Antibody Fv variants against a Clostridium DUF2922 protein

The target was a DUF2922 domain-containing protein from Clostridium.

Target sequence: MEYTLAMNFLTESGLKTTLSVSGVKTSLTKDEVNALMDIVISKNIFETNSGDLVKKAGAQLTQRQVTKFDVA

Starting Fv, with VH and VL each numbered sequentially: VH: EVQLVESGGGLIQPGGSLRLSCSASEFTPNILAGTWVRQAPGKGLEWVSIIILGGLIFYADSVKGRFSISRDDSRNTLYLQMNSLRAEDTAVYYCAREEYDGGSPSYGFRYQIWGQGTMVTVSS VL: QSALTQPPSASGSPGQSVTISCTGTRSDSRITRYASWYQQHPGKAPKLIISESPNPPSGVPARFSGSKSGNRASLTVSGLQTEDEADYYCSSSVGGRPGEVFGTGTKVTVL

Structure prediction before any mutation:
């Protein structure tokens, strides 16, 4: 099982962009996600052609599960 | 005051592996960022890798695919696994950190706490 | 190779001021947003002396100050003392790459 966090941001020009992180812990809280997104903005980790990331625009955590069936 | 101590350096031949450790003198549960910075003899500082609160991990292009950063929160210890070592990896390796005080993060990283470094020599 | 370029050396007599520049390349530098400065004495770890504020953090002498304008950041050491003889590195970020970069370094000599 693998969890993926998708974090949506607005750039300085108002365009939406998404940063995705795979393999995150299964017990992420809203406060932890907020803190991480605040760090991404304040530490200037990513820059785009449409400017820096300046605003949080949502996030989602996705779980993928695969069940295999042995069908002869 | 938190003190950082690196260990695990030494002499290794090209293609070998080493695991560096960075231990803190006391437990600090809210680390904003832990980073490795290296300095080849007589050269400047070169950022290597960072692990950020929430598990975000980044690497310099020169080490991506060969080095792996990790944390053990229960031991308050930062690690750097170095595989497929090359002569150009020869350097003093420093760990450093920025602590998270629960307020708004500052603009830019502030590495307030540094270890004294551990020497890695890659030589045939 | 560094996105941040510093003069290799600077010098001054005790009591004088020394200013060190840090200049970003056009395509890679975000020095317009922030610049930090680290001091390193021989055989020692780097020490943070200037962050996003022009004033030094607690525990760093007030004679250190930072400024920036355009793609250039500056560190000024006023009232130069012999213990200020060290290497100085600026740091910032570059576009499209995570993490920080360090400048090429400046050796300050006290005459």
């Amino acid at each position: 099982m693998e969890y993926t966090l998708a974090m949506n941001f607005l750039t300085e020009s108002g365009l939406k962009t998404t940063l995705s992180v795979s393999g995150v812990k299964t017990s992420l809280t809203k406060d932890e996600v907020n803190a991480l997104m605040d760090i991404v903005i304040s530490k200037n980790i990513f820059e785009t052609n449409s400017g820096d990331l300046v605003k949080k625009a949502g996030a989602q955590l996705t779980q993928r599960q695969v069940t295999k069936f042995d069908v002869a | 005051e938190v003190q950082l101590v690196e260990s695990g350096g030494g002499l290794i031949q090209p293609g070998g592996s080493l695991r560096l450790s960075c231990s803190a003198s006391e437990f600090t549960p809210n680390i904003l960022a832990g980073t490795w910075v290296r300095q080849a003899p007589g050269k400047g500082l070169e950022w290597v890798s960072i692990i950020i609160l929430g598990g975000l991990i980044f690497y310099a292009d020169s080490v991506k695919g060969r080095f792996s950063i990790s944390r053990d929160d229960s031991r308050n210890t930062l690690y750097l696994q170095m595989n497929s070592l090359r002569a150009e990896d020869t350097a003093v390796y420093y760990c450093a950190r920025e602590e998270y005080d629960g307020g708004s993060p500052s603009y830019g990283f502030r590495y307030q706490i540094w270890g004294q470094g551990t020497m890695v020599t890659v030589s045939s | 190779q560094s996105a941040l370029t510093q003069p290799p050396s600077a010098s001054g007599s005790p009591g004088q001021s020394v200013t060190i520049s840090c200049t970003g390349t056009r395509s890679d530098s975000r020095i317009t947003r922030y610049a930090s400065w680290y001091q390193q004495h021989p055989g020692k770890a780097p020490k943070l002396i200037i962050s996003e504020s022009p004033n030094p953090p607690s525990g760093v002498p007030a004679r250190f100050s930072g400024s920036k304008s355009g793609n250039r950041a500056s560190l000024t050491v006023s009232g130069l003392q012999t213990e200020d003889e060290a290497d100085y590195y600026c740091s910032s970020s570059v576009g499209g790459r995570p993490g920080e970069v360090f400048g090429t370094g400046t050796k300050v000599t006290v005459l």

All structures and binding outcomes here were computer predictions, not measurements.

1. Leucine in place of VH Phe58 (CDR-H2), with glutamine in place of VL Arg97 (CDR-L3), was predicted to bind better and became the baseline. The phenylalanine had rested on target Phe46, whereas leucine covered both Ile45 and Phe46, perhaps fitting this hydrophobic stretch of loop more closely. Glutamine, like the arginine, only grazed the target, but neither replacement was tested alone.

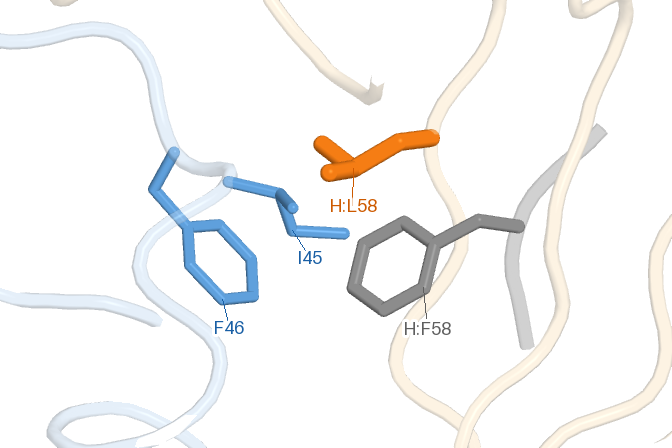
Leucine in place of VH Phe58 beside target Ile45 and Phe46, with the old side chain gray, the new one orange and target residues blue. These views use one predicted model apiece and draw its polar contacts as dashes; only those that persist from model to model count as bonds in the text.

2. With asparagine in place of VH Gly54 (CDR-H2) and tyrosine in place of VL Arg30 (CDR-L1), predicted binding was far worse. Gly54 had made little contact, but Arg30 had hydrogen-bonded to the backbone of target Asn44 and Phe46 and formed a salt bridge with Asp52. Tyrosine lacks that charge, although without a reliable pose the cause remained uncertain.

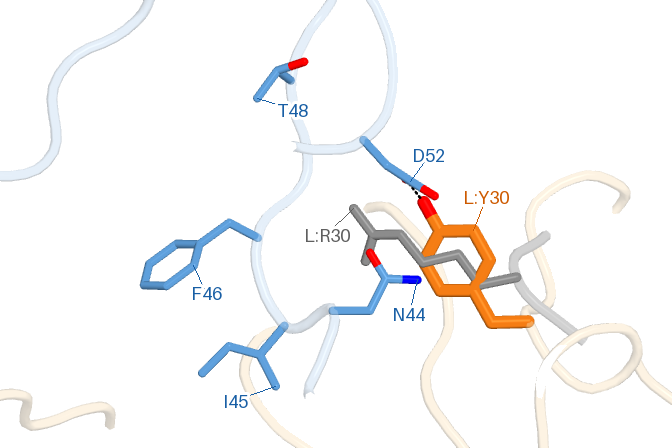
Tyrosine in place of VL Arg30, with target Asn44, Phe46 and Asp52.

3. A variant with asparagine in place of VL Arg30 and glutamine in place of VL Gly95 (CDR-L3) was predicted to bind worse. The short, neutral asparagine merely brushed target Asn44 and Asp52, and position 95 lost its backbone hydrogen bond to target Thr48. Either loss could have contributed.

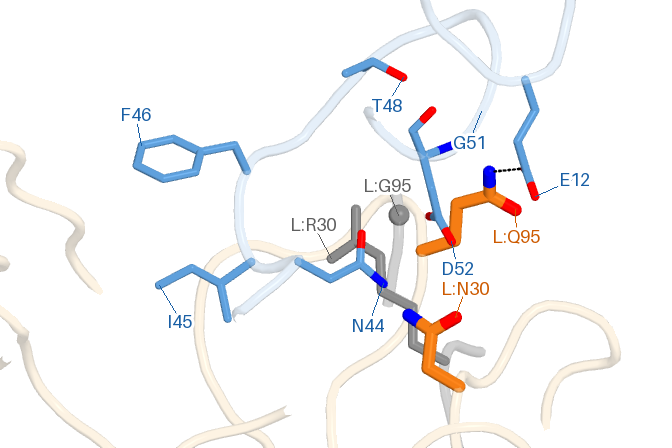
Asparagine in place of VL Arg30 and glutamine in place of VL Gly95, with target Asn44, Thr48, Gly51 and Asp52.

4. Lysine in place of VL Arg33 (CDR-L1) made predicted binding worse. It kept the salt bridge to target Asp52 and added one to Glu12, but no longer packed against Asp52. The backbone bonds from VL Gly95 to target Thr48 and VL Gly99 to target Ile45 also disappeared, suggesting that arginine's shape mattered beyond its charge.

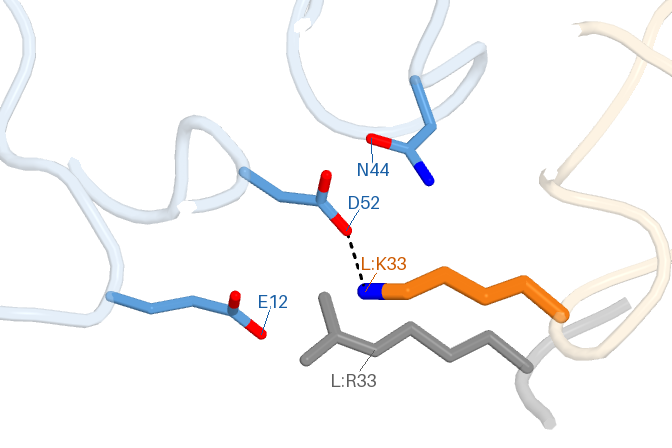
Lysine in place of VL Arg33, with target Glu12, Asn44 and Asp52.

5. Asparagine in place of VH Leu32 (CDR-H1), together with histidine in place of VH Ser106 (CDR-H3), was predicted to bind far worse. Leucine had lain against Ile39 and Lys43 of the target helix, while serine had hydrogen-bonded to that lysine. The variant could not be placed reliably, so lost hydrophobic packing and crowding by histidine were only plausible explanations.

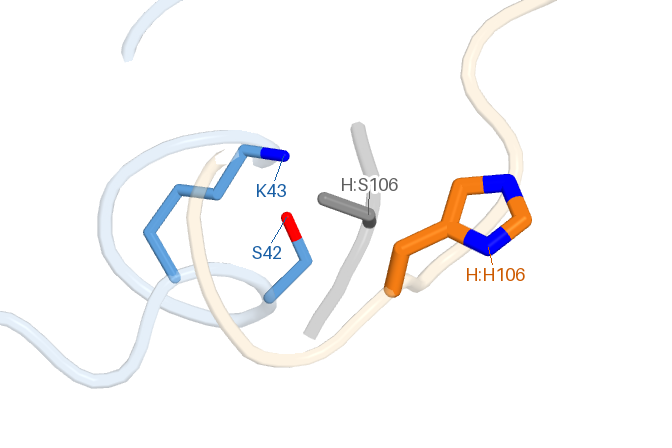
Histidine in place of VH Ser106, with target Ser42 and Lys43.

6. Isoleucine in place of VH Pro105 (CDR-H3) gave far worse predicted binding. Proline had sat against Asp38, Ile39 and Ser42 on the target helix, and no convincing pose emerged without it. Since isoleucine is also nonpolar, the ring's shape or its restraint on the loop probably mattered.

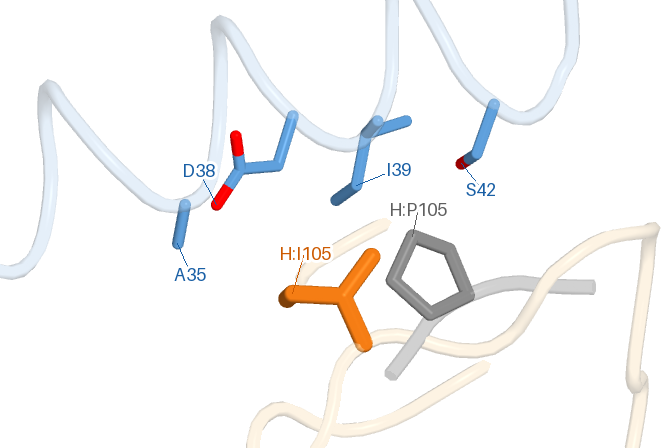
Isoleucine in place of VH Pro105, with target Ala35, Asp38, Ile39 and Ser42.

7. With glycine in place of VL Arg30, the Fv was predicted to bind worse. Arginine's hydrogen bonds and salt bridge gave way to faint contact with target Asn44 and Glu47, and VL Gly95 and Gly99 lost their backbone bonds to the target. This single replacement suggested that the arginine helped hold VL against the target loop.

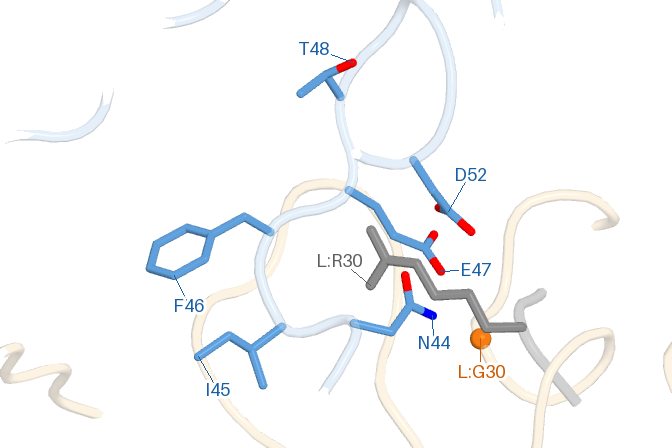
Glycine in place of VL Arg30, with target Asn44, Phe46, Glu47 and Asp52.

8. Serine in place of VH Leu53, phenylalanine in place of VH Leu56, alanine in place of VL Arg30 and proline in place of VL Gly95 were together predicted to bind far worse. In CDR-H2, Leu53 had contacted target Ile39, and Leu56 target Val21 and Phe46. Both hydrophobic packing and the polar VL contacts were thus at risk, but no dependable pose showed what gave way.

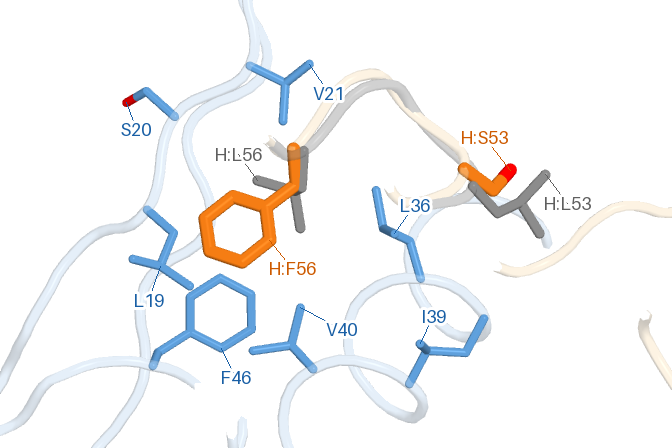
Phenylalanine in place of VH Leu56 and serine in place of VH Leu53, laid onto the baseline pose near target Val21, Ile39 and Phe46.

9. Alanine in place of VL Gly99 (CDR-L3) left predicted binding far worse. The backbone hydrogen bond to target Ile45 vanished, and packing on Ile45 shifted from VH Ile50 and Leu58 to VH Ile52 and VL Pro98. The loop may have needed a conformation or a close approach that even a methyl group prevented.

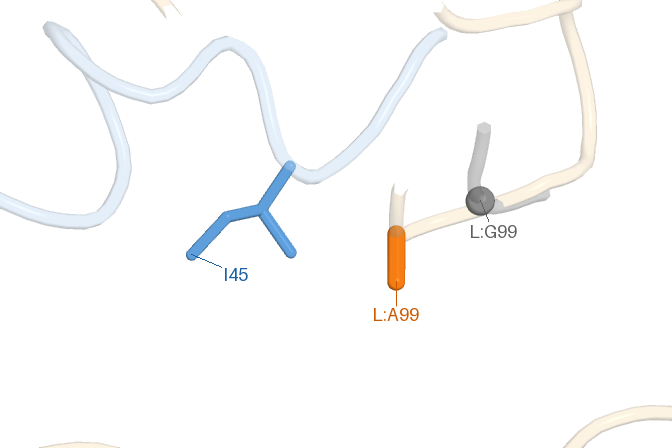
Alanine in place of VL Gly99, with target Ile45.

10. The next variant put phenylalanine in place of VH Leu58, serine in place of both VH Glu98 (CDR-H3) and VL Arg30, and alanine in place of VL Gly99. It was predicted to bind far worse and had no trustworthy pose. Glu98 had formed a salt bridge with target Lys43, which neutral serine cannot do, though the alanine alone had already been very costly.

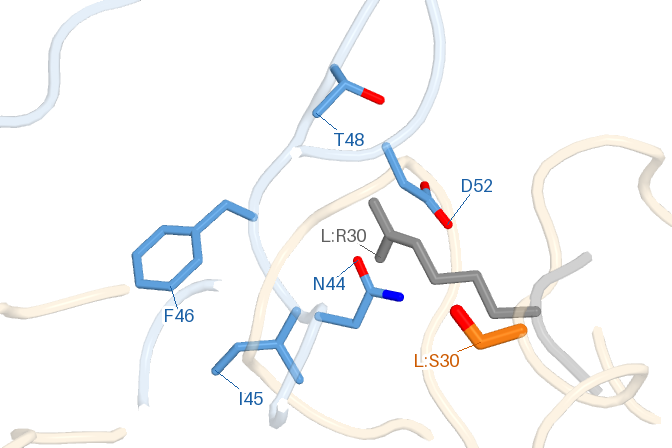
Serine in place of VL Arg30, laid onto the baseline pose near target Asn44, Phe46 and Asp52.

11. Isoleucine in place of VH Leu32 was predicted to bind worse. It retained leucine's contact with target Ile39 but not with Lys43, and VH Pro105 lost its packing against target Ser42. Branching nearer the backbone apparently suited this face of the helix less well.

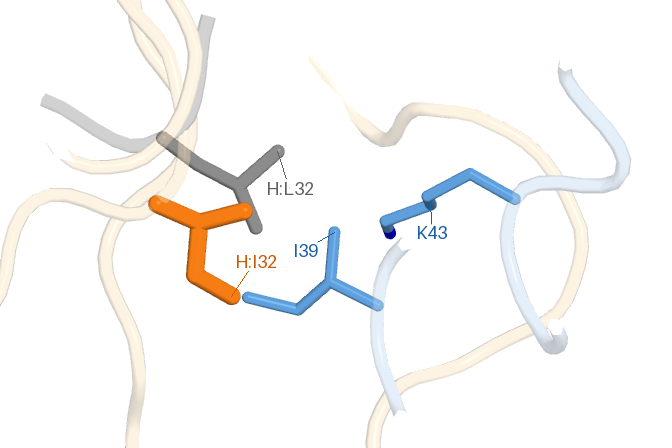
Isoleucine in place of VH Leu32, with target Ile39 and Lys43.

12. Leucine in place of VH Gly54, methionine in place of VH Leu56, phenylalanine in place of VH Tyr111 (CDR-H3) and lysine in place of VL Gly95 gave better predicted binding and a new baseline. Where glycine had hardly made contact, Leu54 met target Leu28, Glu32 and Leu36. Flexible Met56 kept target Val21 and Phe46 and also reached Met7, Leu19, Leu36 and Val40. Neither VH Phe111 nor VL Lys95 made a lasting contact, and the backbone bond to target Thr48 was lost. Broader hydrophobic packing across the strands and helix was a plausible explanation, although no replacement was isolated.

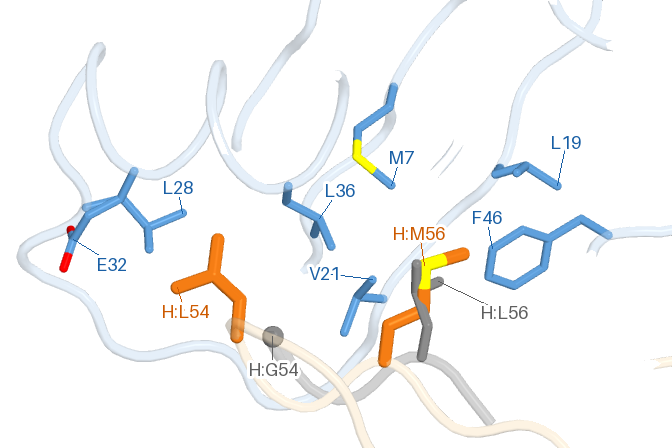
Methionine in place of VH Leu56 and leucine in place of VH Gly54, with target Met7, Leu19, Val21, Leu28, Glu32, Leu36 and Phe46.

13. Aspartate in place of VH Gly34 (CDR-H1) was predicted to bind better and was carried into the baseline. Neither residue engaged the target consistently, so the contacts did not explain the gain.

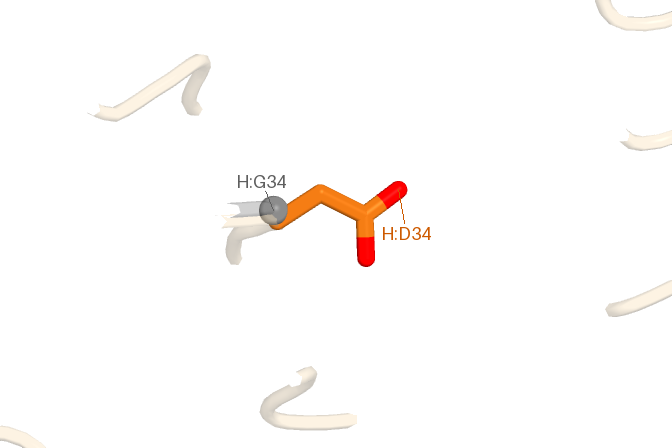
Aspartate in place of VH Gly34, with no target residue near enough to draw.

14. With arginine in place of VH Tyr107, aspartate in place of VH Phe109, glutamine in place of VL Arg30 and asparagine in place of VL Ser93, the Fv was predicted to bind far worse. In CDR-H3, Tyr107 had leaned on target Ser42, and Phe109 on target Lys43 and Ile45, but their charged successors only skimmed the surface. VL Arg30 and Ser93 (CDR-L3) had both hydrogen-bonded to the backbone of target Asn44. Those bonds went too, along with the arginine's salt bridges to target Glu47 and Asp52, so no single loss could be blamed.

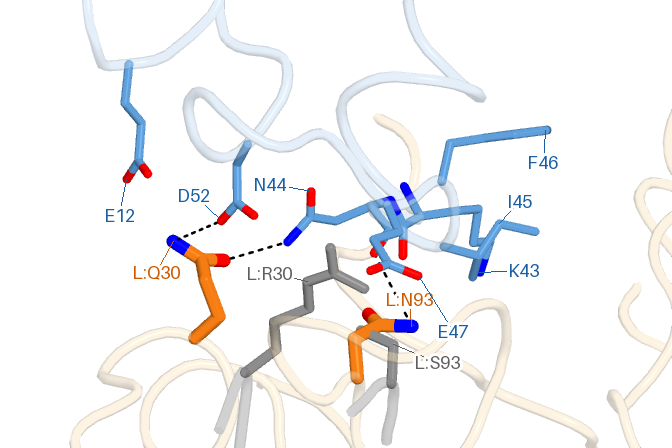
Glutamine in place of VL Arg30 and asparagine in place of VL Ser93, with target Lys43, Asn44, Ile45, Glu47 and Asp52.

15. Aspartate in place of VH Glu98 made predicted binding far worse. The salt bridge to target Lys43 disappeared, presumably because the shorter side chain could not reach it. VL Ser93 and Gly99 also lost their hydrogen bonds to the adjoining target loop.

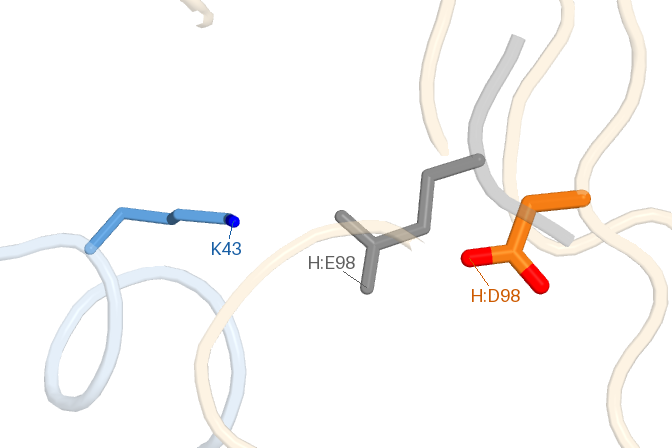
Aspartate in place of VH Glu98, with target Lys43.

16. Isoleucine in place of VH Leu32, combined with lysine in place of VL Arg33, was predicted to bind far worse. Isoleucine again missed target Lys43, while lysine preserved the salt bridge to target Asp52. Each had been unfavorable alone on an earlier baseline, and their costs seemed to accumulate despite a new salt bridge from VL Lys95 to target Glu12.

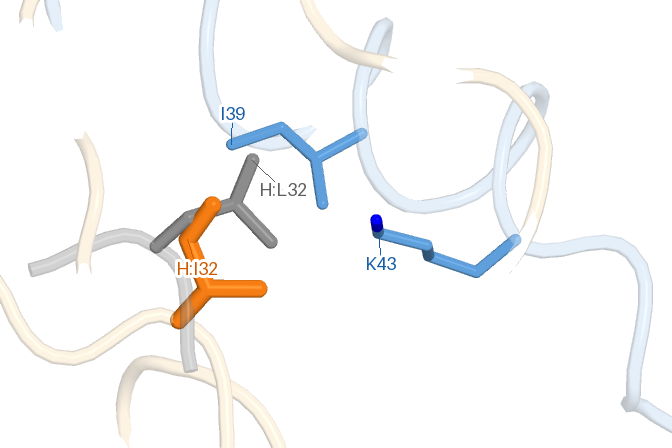
Isoleucine in place of VH Leu32, beside target Ile39 and Lys43.

The best design overall was variant 13, which carried VH Asp34, Leu54, Met56, Leu58 and Phe111 with VL Lys95 and Gln97. It was predicted to bind far better than the starting Fv, with moderate confidence in the modelled interface.

Final sequence: VH: EVQLVESGGGLIQPGGSLRLSCSASEFTPNILADTWVRQAPGKGLEWVSIIILLGMILYADSVKGRFSISRDDSRNTLYLQMNSLRAEDTAVYYCAREEYDGGSPSYGFRFQIWGQGTMVTVSS VL: QSALTQPPSASGSPGQSVTISCTGTRSDSRITRYASWYQQHPGKAPKLIISESPNPPSGVPARFSGSKSGNRASLTVSGLQTEDEADYYCSSSVKGQPGEVFGTGTKVTVL

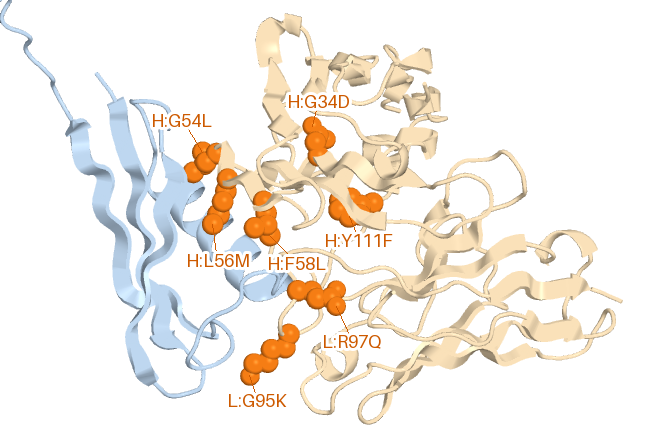
The whole final complex, with the target pale blue, the Fv pale orange and side chains that differ from the start as orange spheres.

The predictions favored a hydrophobic CDR-H2 against target Val21, Leu36, Ile39, Ile45 and Phe46, with leucines at VH 53, 54 and 58 and methionine at 56, though these positions were only changed in combinations. Along the target helix, they favored proline at VH 105 and, around target Lys43, leucine at VH 32 and the full reach of glutamate at VH 98, alongside hydrogen bonding from VH Ser106 and aromatic packing from VH Phe109. The target loop from Asn44 to Asp52 was best matched by arginines at VL 30 and 33 and glycine at VL 99. Aspartate at VH 34 helped for no visible reason.

The predictions disfavored variants that put polar residues at hydrophobic contacts or removed VL Arg30. They also argued against seemingly mild replacements at closely fitted positions: isoleucine at VH 32, aspartate at VH 98, lysine at VL 33 and alanine at VL 99.